# Redesigning an antibody Fv against a Methylobacterium DUF6894 domain-containing protein

Target sequence: MPQRYFFRLVHAETVIEDPTGVVADDLDQALVEALAAIAELRTEGELPGDAGDWQLEIKDEAGILLSTLHLD

Starting Fv, numbered sequentially along each chain: VH: DVQLQESGPSLVKPSQTLSLTCSVTGDASKIKYISWIRKFPGNRLEYMGYVQKQGMIFYNPSLKSRISITRDTSKNQYYLDLNSVTTEDTATYYCANPLRGYWGQGTLVTVSA VL: DIVLTQSPATLSVTPGNSVSLSCRASQSISSYLHWYQQKSHESPRLLIKYASTLVSGIPSRFSGSGSGTDFTLSINSVETEDFGMYFCQQNYELPMTFGGGTKLEIK

Co-folded model of the target and the binder:
Amino acid sequence: MPQRYFFRLVHAETVIEDPTGVVADDLDQALVEALAAIAELRTEGELPGDAGDWQLEIKDEAGILLSTLHLD
Amino acid sequence: DVQLQESGPSLVKPSQTLSLTCSVTGDASKIKYISWIRKFPGNRLEYMGYVQKQGMIFYNPSLKSRISITRDTSKNQYYLDLNSVTTEDTATYYCANPLRGYWGQGTLVTVSA
Amino acid sequence: DIVLTQSPATLSVTPGNSVSLSCRASQSISSYLHWYQQKSHESPRLLIKYASTLVSGIPSRFSGSGSGTDFTLSINSVETEDFGMYFCQQNYELPMTFGGGTKLEIK
């Protein structure tokens, strides 16, 4: 069943987030869409060159953390 | 090609909300996000934040409680709201894709009683 | 926030001479440093990306160099159209920041 997922990229105190969220069939599809958006930010120079320990957080509509992924 | 243009009021009173629109014309498919940048009197530039078409948003922490950047992809428009303005918010405001070299003409907003 | 310090604040030059503008970062930013020109009543114009990559359409008399904390914009044989403000900008970390600018003016 589709549901809405919310994304945050966090590094120290810096946050990049999608507060509107995206509707996806499941967590795997939501992750695919988040990673595509992140790759575009890198291409446009809007994701910083210091890209070490960024964490991607994915939450559901209830605010429950579903996944955390370290990005390199 | 792509053109960016800022629009909105040139005068805002203190404590009100400053609201600006960035309109994208021409080949809008080339624009994947819009940044807002302002230039204060004295030539100091400040990067305010951005919104990606897909929805990812960054706000400069110095503005976090006051700033909202949104978009309407069906109109190719991007919006800046800055709440609770003071005279220190007087600046020329630009919408831009800085590293692609696309900048609007800029719009001067004066905050004055 | 990463502070970018540009020097000198004002640089006077006779057309035909060459100049160098300095931008120093408060911490290493690798090569994540970009240069803009802004003339009166105009929007910024991107000149150099990533320290040394000349943007398409920018005259070859402009060049950039440096890495880490020290960066230089060089203009070989300044032309009258080159007078105006020059800003450096970093995208190594958020928020992205700009230098305070160097005014290039006729001597």

All structures and binding outcomes here are computed predictions, not laboratory measurements.

## Round 1: heavy-chain Met56Lys

How should Met56Lys rank against the starting design in predicted binding?

Result: Far below it. In CDR-H2, Met56 rests against the target's Leu9, Ile16 and Asp18. The lysine variant cannot be placed reliably, but a charge probably suits this largely hydrophobic patch poorly.

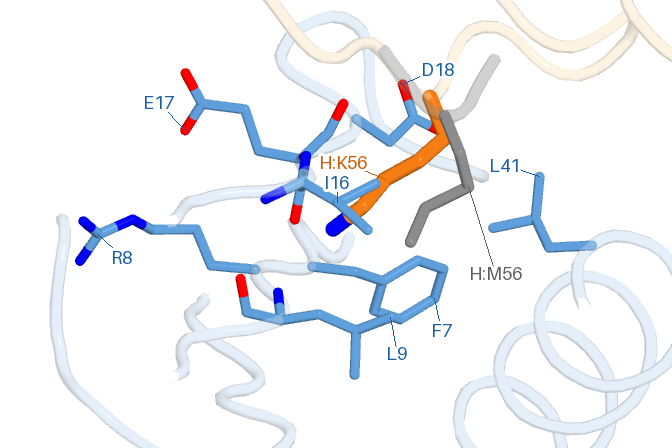
Heavy-chain Met56Lys overlaid on the earlier pose near target Leu9, Ile16 and Asp18, with the old side chain gray, the new one orange and target residues blue. The close-ups each come from a single predicted structure, whose polar contacts are dashed; the text goes by what most predictions agree on, which may be fewer bonds.

## Round 2: heavy-chain Gly55Asp

Is Gly55Asp predicted to be harmful or helpful?

Result: Very harmful, apparently. Gly55, in CDR-H2, only grazes the target's Glu17, Asp18 and Pro19. No dependable pose emerges with aspartate, which may be repelled by those acidic neighbours.

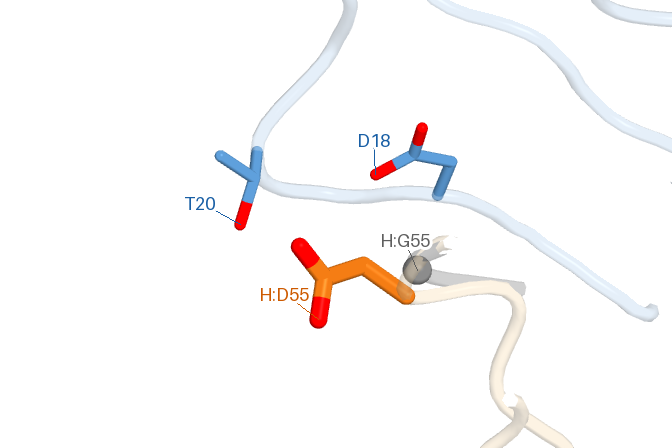
Heavy-chain Gly55Asp with target Asp18 and Thr20.

## Round 3: heavy-chain Met56Val

With Met56Val, would the modelled binder hold the target more firmly?

Result: No, less firmly. The pose is uncertain, but valine may be too short to cover the target's Leu9 and Ile16 as methionine does.

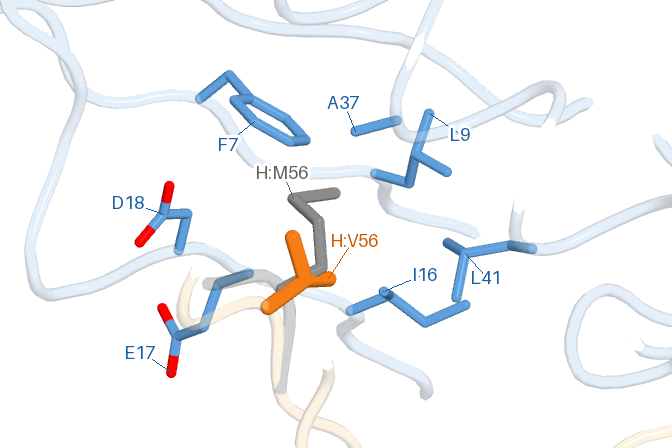
Heavy-chain Met56Val with target Leu9, Ile16 and Asp18.

## Round 4: heavy-chain Tyr50Arg

Does predicted binding rise after Tyr50Arg?

Result: No, it falls sharply. Tyr50, in CDR-H2, lies against the target's Leu41 and Glu46 and hydrogen-bonds to the Glu46 backbone. Arginine yields no trustworthy pose, suggesting that an opposite charge cannot replace the ring's fit.

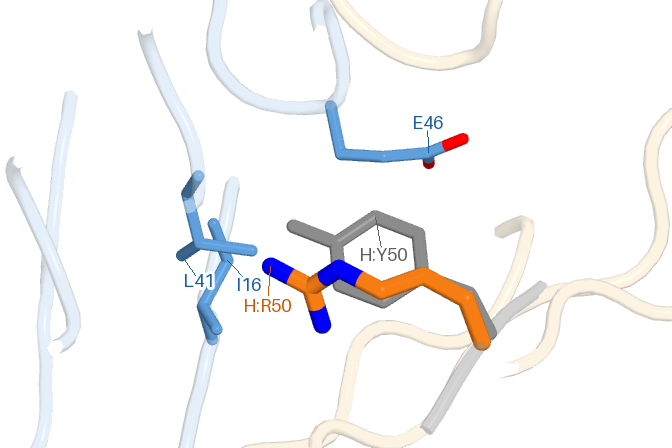
Heavy-chain Tyr50Arg with target Ile16, Leu41 and Glu46.

## Round 5: heavy-chain Gln52Tyr

Is the Gln52Tyr variant expected to bind more tightly than the running best?

Result: No, less tightly. Gln52, in CDR-H2, meets a target helix, touching Ala37 and Leu41 and hydrogen-bonding to Glu40 and the Ala37 backbone. The variant's placement is unresolved, though tyrosine may be too bulky to keep those bonds.

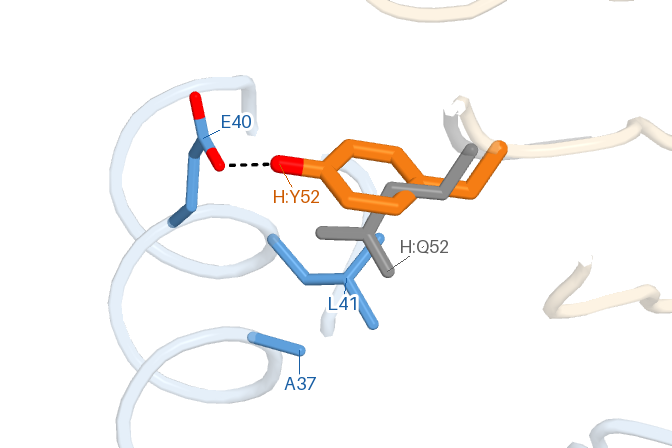
Heavy-chain Gln52Tyr with target Ala37, Glu40 and Leu41.

## Round 6: light-chain Glu93Lys

Where should Glu93Lys rank against the running best in computed binding?

Result: Above it, so the replacement is kept. Glu93, in CDR-L3, puts a negative charge near the target's Asp50, whereas lysine forms a salt bridge with it. Relief of repulsion is a likely benefit. Nearby, light-chain Leu94 gains contact with target Trp54.

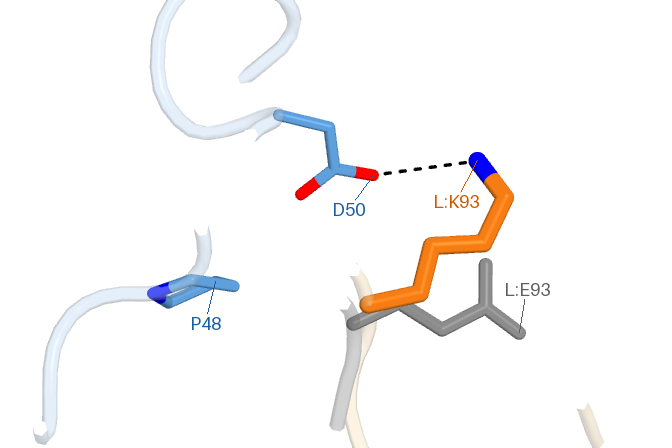
Light-chain Glu93Lys with target Pro48 and Asp50.

## Round 7: light-chain Tyr92Val

Does Tyr92Val harm or help predicted binding?

Result: It appears to harm it. Tyr92, in CDR-L3, lies along the target's Gly49 and Asp50, joined to them by backbone hydrogen bonds. Valine merely brushes this loop, and light-chain Lys93 loses its salt bridge. The ring may help hold the loops together.

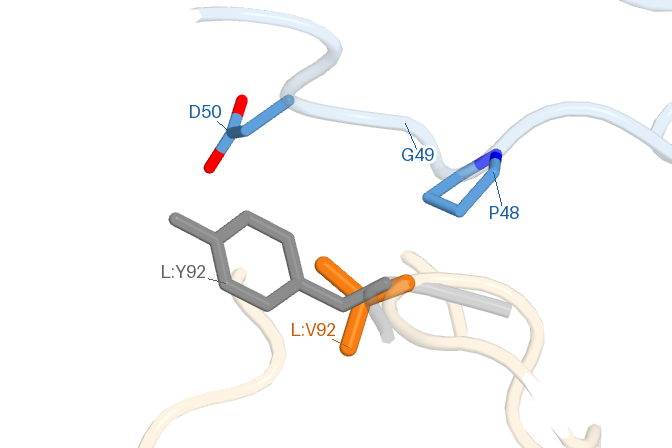
Light-chain Tyr92Val with target Pro48, Gly49 and Asp50.

## Round 8: light-chain Asn91Asp

Would Asn91Asp give a firmer predicted hold?

Result: No, a much weaker one. Asn91, in CDR-L3, hydrogen-bonds to the backbone of target Gly45 and pairs backbones with Gly49. The variant has no reliable pose. Aspartate lacks the amide's hydrogen-bond donor and adds negative charge beside an acidic loop, either of which could matter.

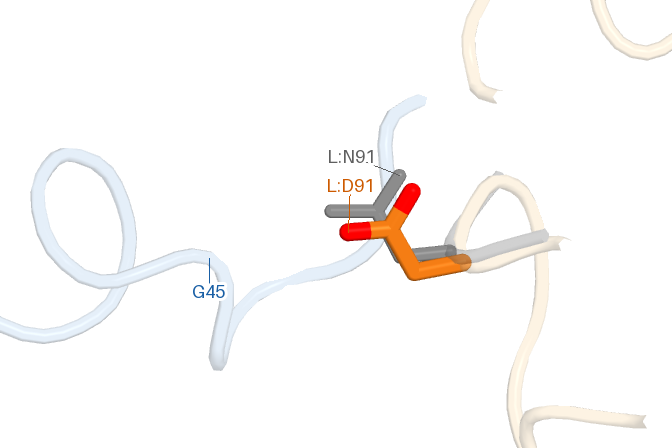
Light-chain Asn91Asp with target Gly45.

## Round 9: heavy-chain Tyr33Thr

Does computed binding rise after Tyr33Thr?

Result: Yes, it rises, and threonine is carried forward. Tyr33, in CDR-H1, touches the target's Glu44 and Glu46, hydrogen-bonding to the Glu44 backbone and the Glu46 side chain. Threonine gives up the Glu46 bond but bonds to the Glu44 side chain, as heavy-chain Asn97 now does too. The smaller residue seems to let polar groups gather around Glu44.

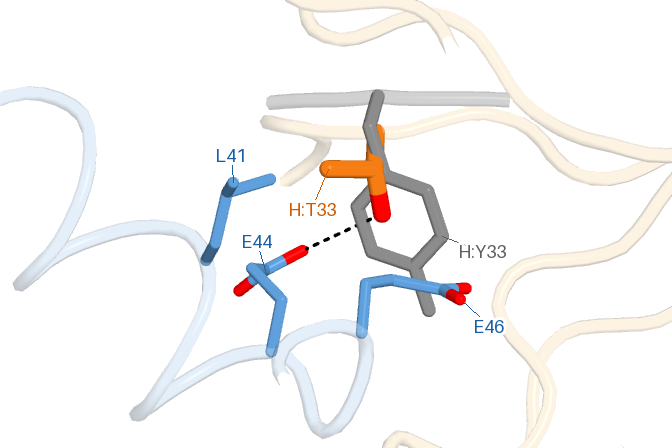
Heavy-chain Tyr33Thr with target Leu41, Glu44 and Glu46.

## Round 10: heavy-chain Gly55Arg

Is the Gly55Arg variant predicted to bind more tightly than the running best?

Result: No, about as tightly, so glycine stays. Where glycine makes little contact, arginine reaches the target's Val22 and Ala37 and forms salt bridges with Asp18 and Glu33. These contacts do not explain the unchanged outcome, although the contrast with aspartate suggests that the site tolerates positive charge better than negative.

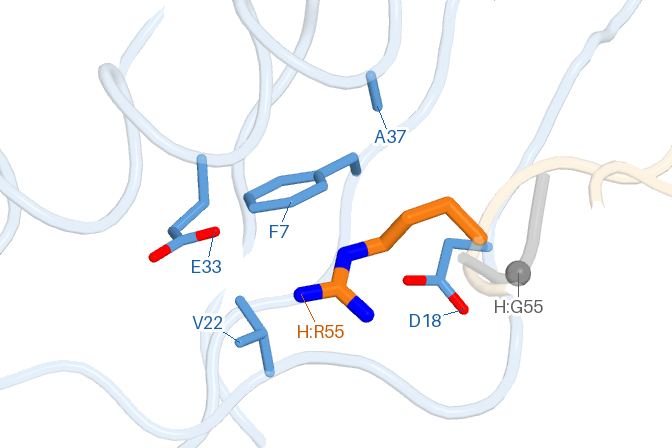
Heavy-chain Gly55Arg with target Asp18, Val22, Glu33 and Ala37.

## Round 11: light-chain Leu94Arg

How should Leu94Arg rank against the running best in modelled binding?

Result: Far below it. Leu94, in CDR-L3, nestles among the target's Thr14, Ile16, Pro48 and Trp54. Arginine leaves Ile16 and Trp54, forming a salt bridge and a hydrogen bond with target Glu46. Heavy-chain Tyr50 loses its bond to that residue's backbone, and light-chain Lys93 its salt bridge. The new pairing apparently cannot repay the lost hydrophobic fit and disturbed bonds.

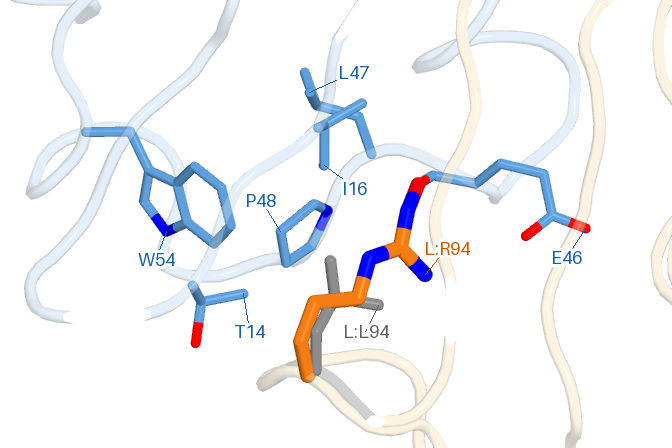
Light-chain Leu94Arg with target Ile16, Glu46, Pro48 and Trp54.

## Round 12: heavy-chain Ser35Trp

Is Ser35Trp expected to be harmful or helpful?

Result: Very harmful, apparently. Ser35, in CDR-H1, hydrogen-bonds to target Glu46. Tryptophan does too, but heavy-chain Tyr47 in the framework loses its bond to Glu46, and heavy-chain Thr33 its side-chain bond to target Glu44. The large ring probably crowds this network, despite a new salt bridge from heavy-chain Lys32 to target Glu40.

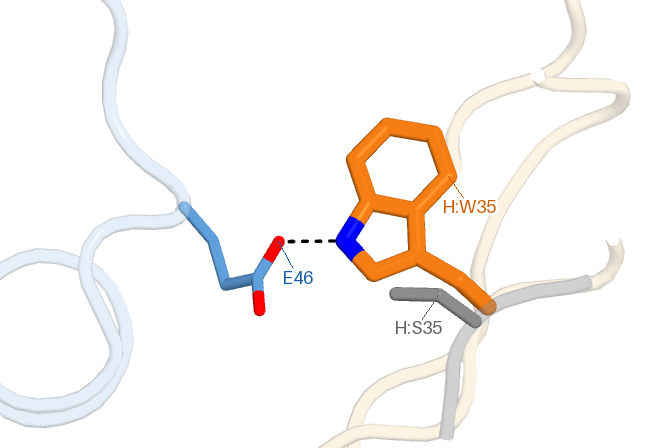
Heavy-chain Ser35Trp with target Glu46.

## Round 13: heavy-chain Met56Phe

With Met56Phe, would the modelled binder grip more firmly?

Result: Yes, more firmly, and this becomes the running best. Phenylalanine keeps methionine's contacts with the target's Leu9, Ile16, Asp18 and Leu41, drops Glu17, and adds Phe7, Ala37 and Ile38. It seems to fill a hydrophobic pocket between strands and helix. Heavy-chain Gln54 also gains hydrogen bonds to target Asp18 and the Gly21 backbone, while heavy-chain Gln52 loses its bond to Ala37.

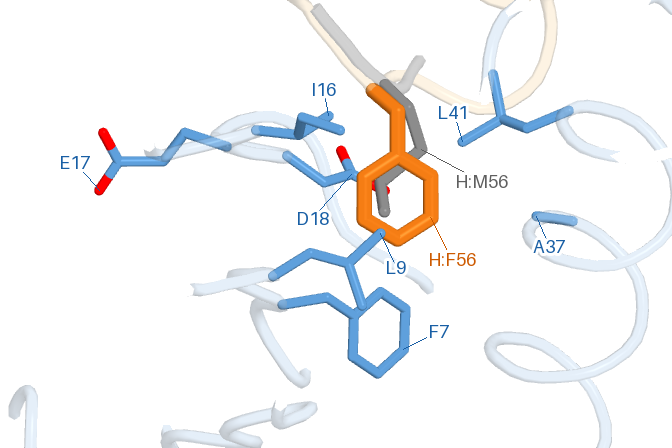
Heavy-chain Met56Phe with target Phe7, Leu9, Ile16, Ala37 and Leu41.

## Round 14: light-chain Lys93Gln

Does predicted binding rise after Lys93Gln?

Result: No, it stays about flat, and lysine remains. By now Lys93 only skims the target's Pro48 and Asp50, and glutamine does likewise. The gain in round 6 may therefore owe more to removing glutamate than to making a salt bridge.

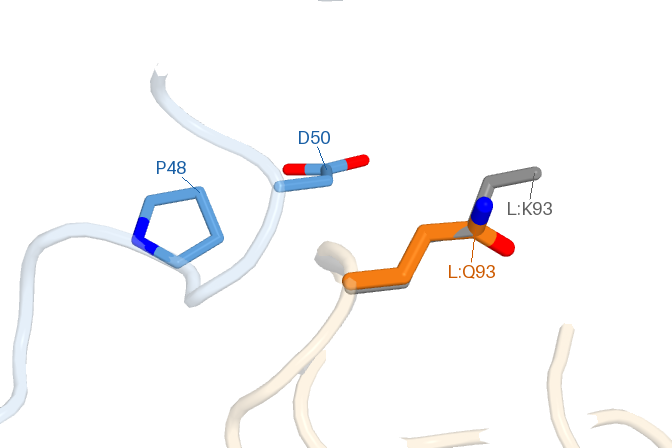
Light-chain Lys93Gln with target Pro48 and Asp50.

## Round 15: heavy-chain Phe56Val

Is the Phe56Val variant computed to bind more tightly than the running best?

Result: No, less tightly. Valine retains the target's Phe7 and Asp18 but lets go of Leu9, Ile16, Ala37, Ile38 and Leu41, and the bonds gained by heavy-chain Gln54 vanish. As in round 3, hydrophobicity without reach seems insufficient.

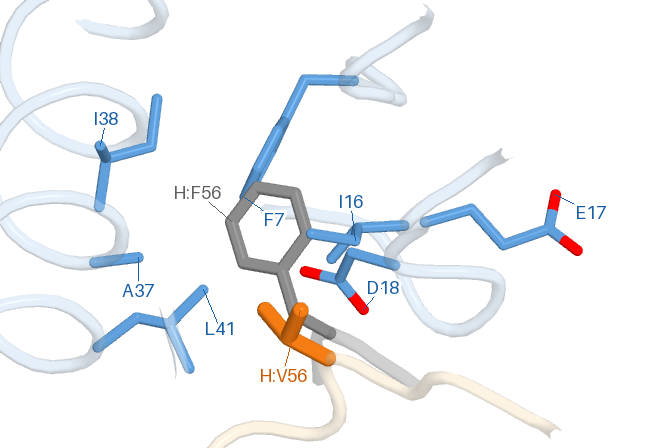
Heavy-chain Phe56Val with target Phe7, Ile16, Asp18, Ile38 and Leu41.

## Round 16: light-chain Leu94Asp

Where should Leu94Asp rank against the running best in predicted binding?

Result: Below it. Aspartate keeps leucine's contact with target Pro48 but loses Thr14, Ile16 and Trp54, and heavy-chain Tyr50 again loses its bond to the target's Glu46 backbone. With either charge faring worse, this spot appears to prefer a nonpolar side chain.

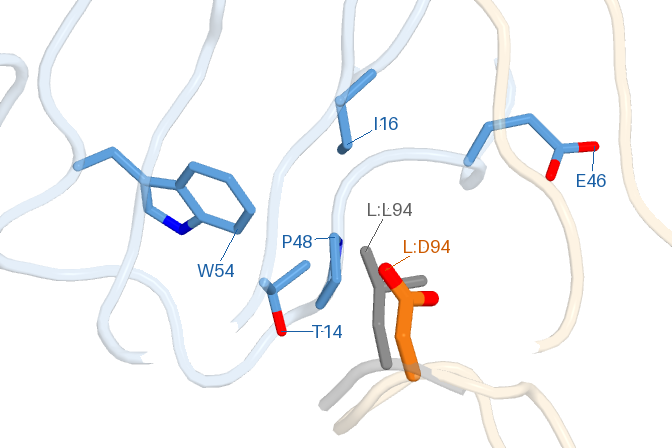
Light-chain Leu94Asp with target Thr14, Ile16, Pro48 and Trp54.

## Round 17: light-chain Met96Phe

Is Met96Phe harmful or helpful to modelled binding?

Result: Helpful, apparently, and it is retained. Met96, in CDR-L3, touches target Glu46, while phenylalanine also reaches Pro48. Aromatic rings often sit well against proline, which may account for the gain.

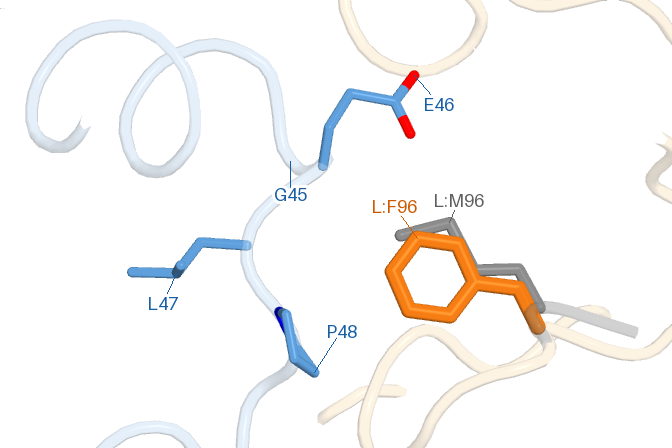
Light-chain Met96Phe with target Glu46 and Pro48.

## What this target wants from a binder

The best design carries heavy-chain Tyr33Thr/Met56Phe and light-chain Glu93Lys/Met96Phe. It is predicted to bind far better than the starting Fv, with a confidently modelled interface.

Final sequence: VH: DVQLQESGPSLVKPSQTLSLTCSVTGDASKIKTISWIRKFPGNRLEYMGYVQKQGFIFYNPSLKSRISITRDTSKNQYYLDLNSVTTEDTATYYCANPLRGYWGQGTLVTVSA VL: DIVLTQSPATLSVTPGNSVSLSCRASQSISSYLHWYQQKSHESPRLLIKYASTLVSGIPSRFSGSGSGTDFTLSINSVETEDFGMYFCQQNYKLPFTFGGGTKLEIK

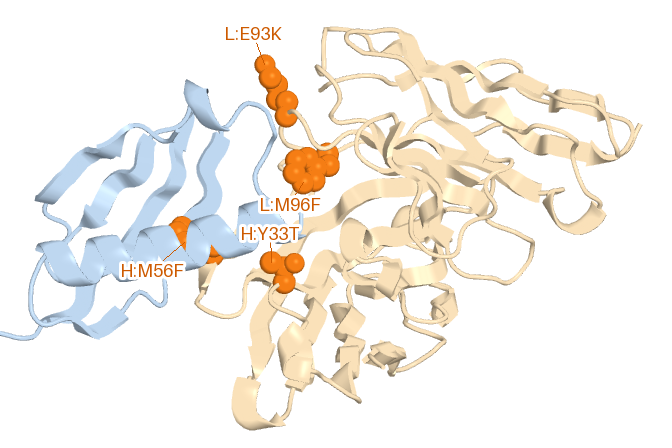
The final complex, with the target pale blue, the binder pale orange and the replaced side chains as orange spheres.

The predictions favor well-fitted hydrophobic side chains. Heavy-chain position 56 does best with an aromatic ring in the pocket lined by target Phe7, Leu9, Ile16, Ile38 and Leu41. Light-chain Leu94 and Phe96 suit the surface around target Pro48.

Around target Glu44 and Glu46, they favor small hydroxyl-bearing residues at heavy-chain positions 33 and 35, within a network that includes heavy-chain Tyr47, Tyr50, Asn97 and Arg100. They also favor keeping heavy-chain Gln52 against the target's helix, and light-chain Asn91 and Tyr92 along the target loop from Gly45 to Asp50. Light-chain position 93 accepts lysine or glutamine.

The predictions argue against acidic residues at heavy-chain 55 and light-chain 91, 93 and 94, valine or lysine at heavy-chain 56, and bulk at heavy-chain 35. Although the target's surface here is acidic, positive charge is no general remedy: wherever it replaces a hydrophobic or aromatic contact in these rounds, predicted binding falls sharply.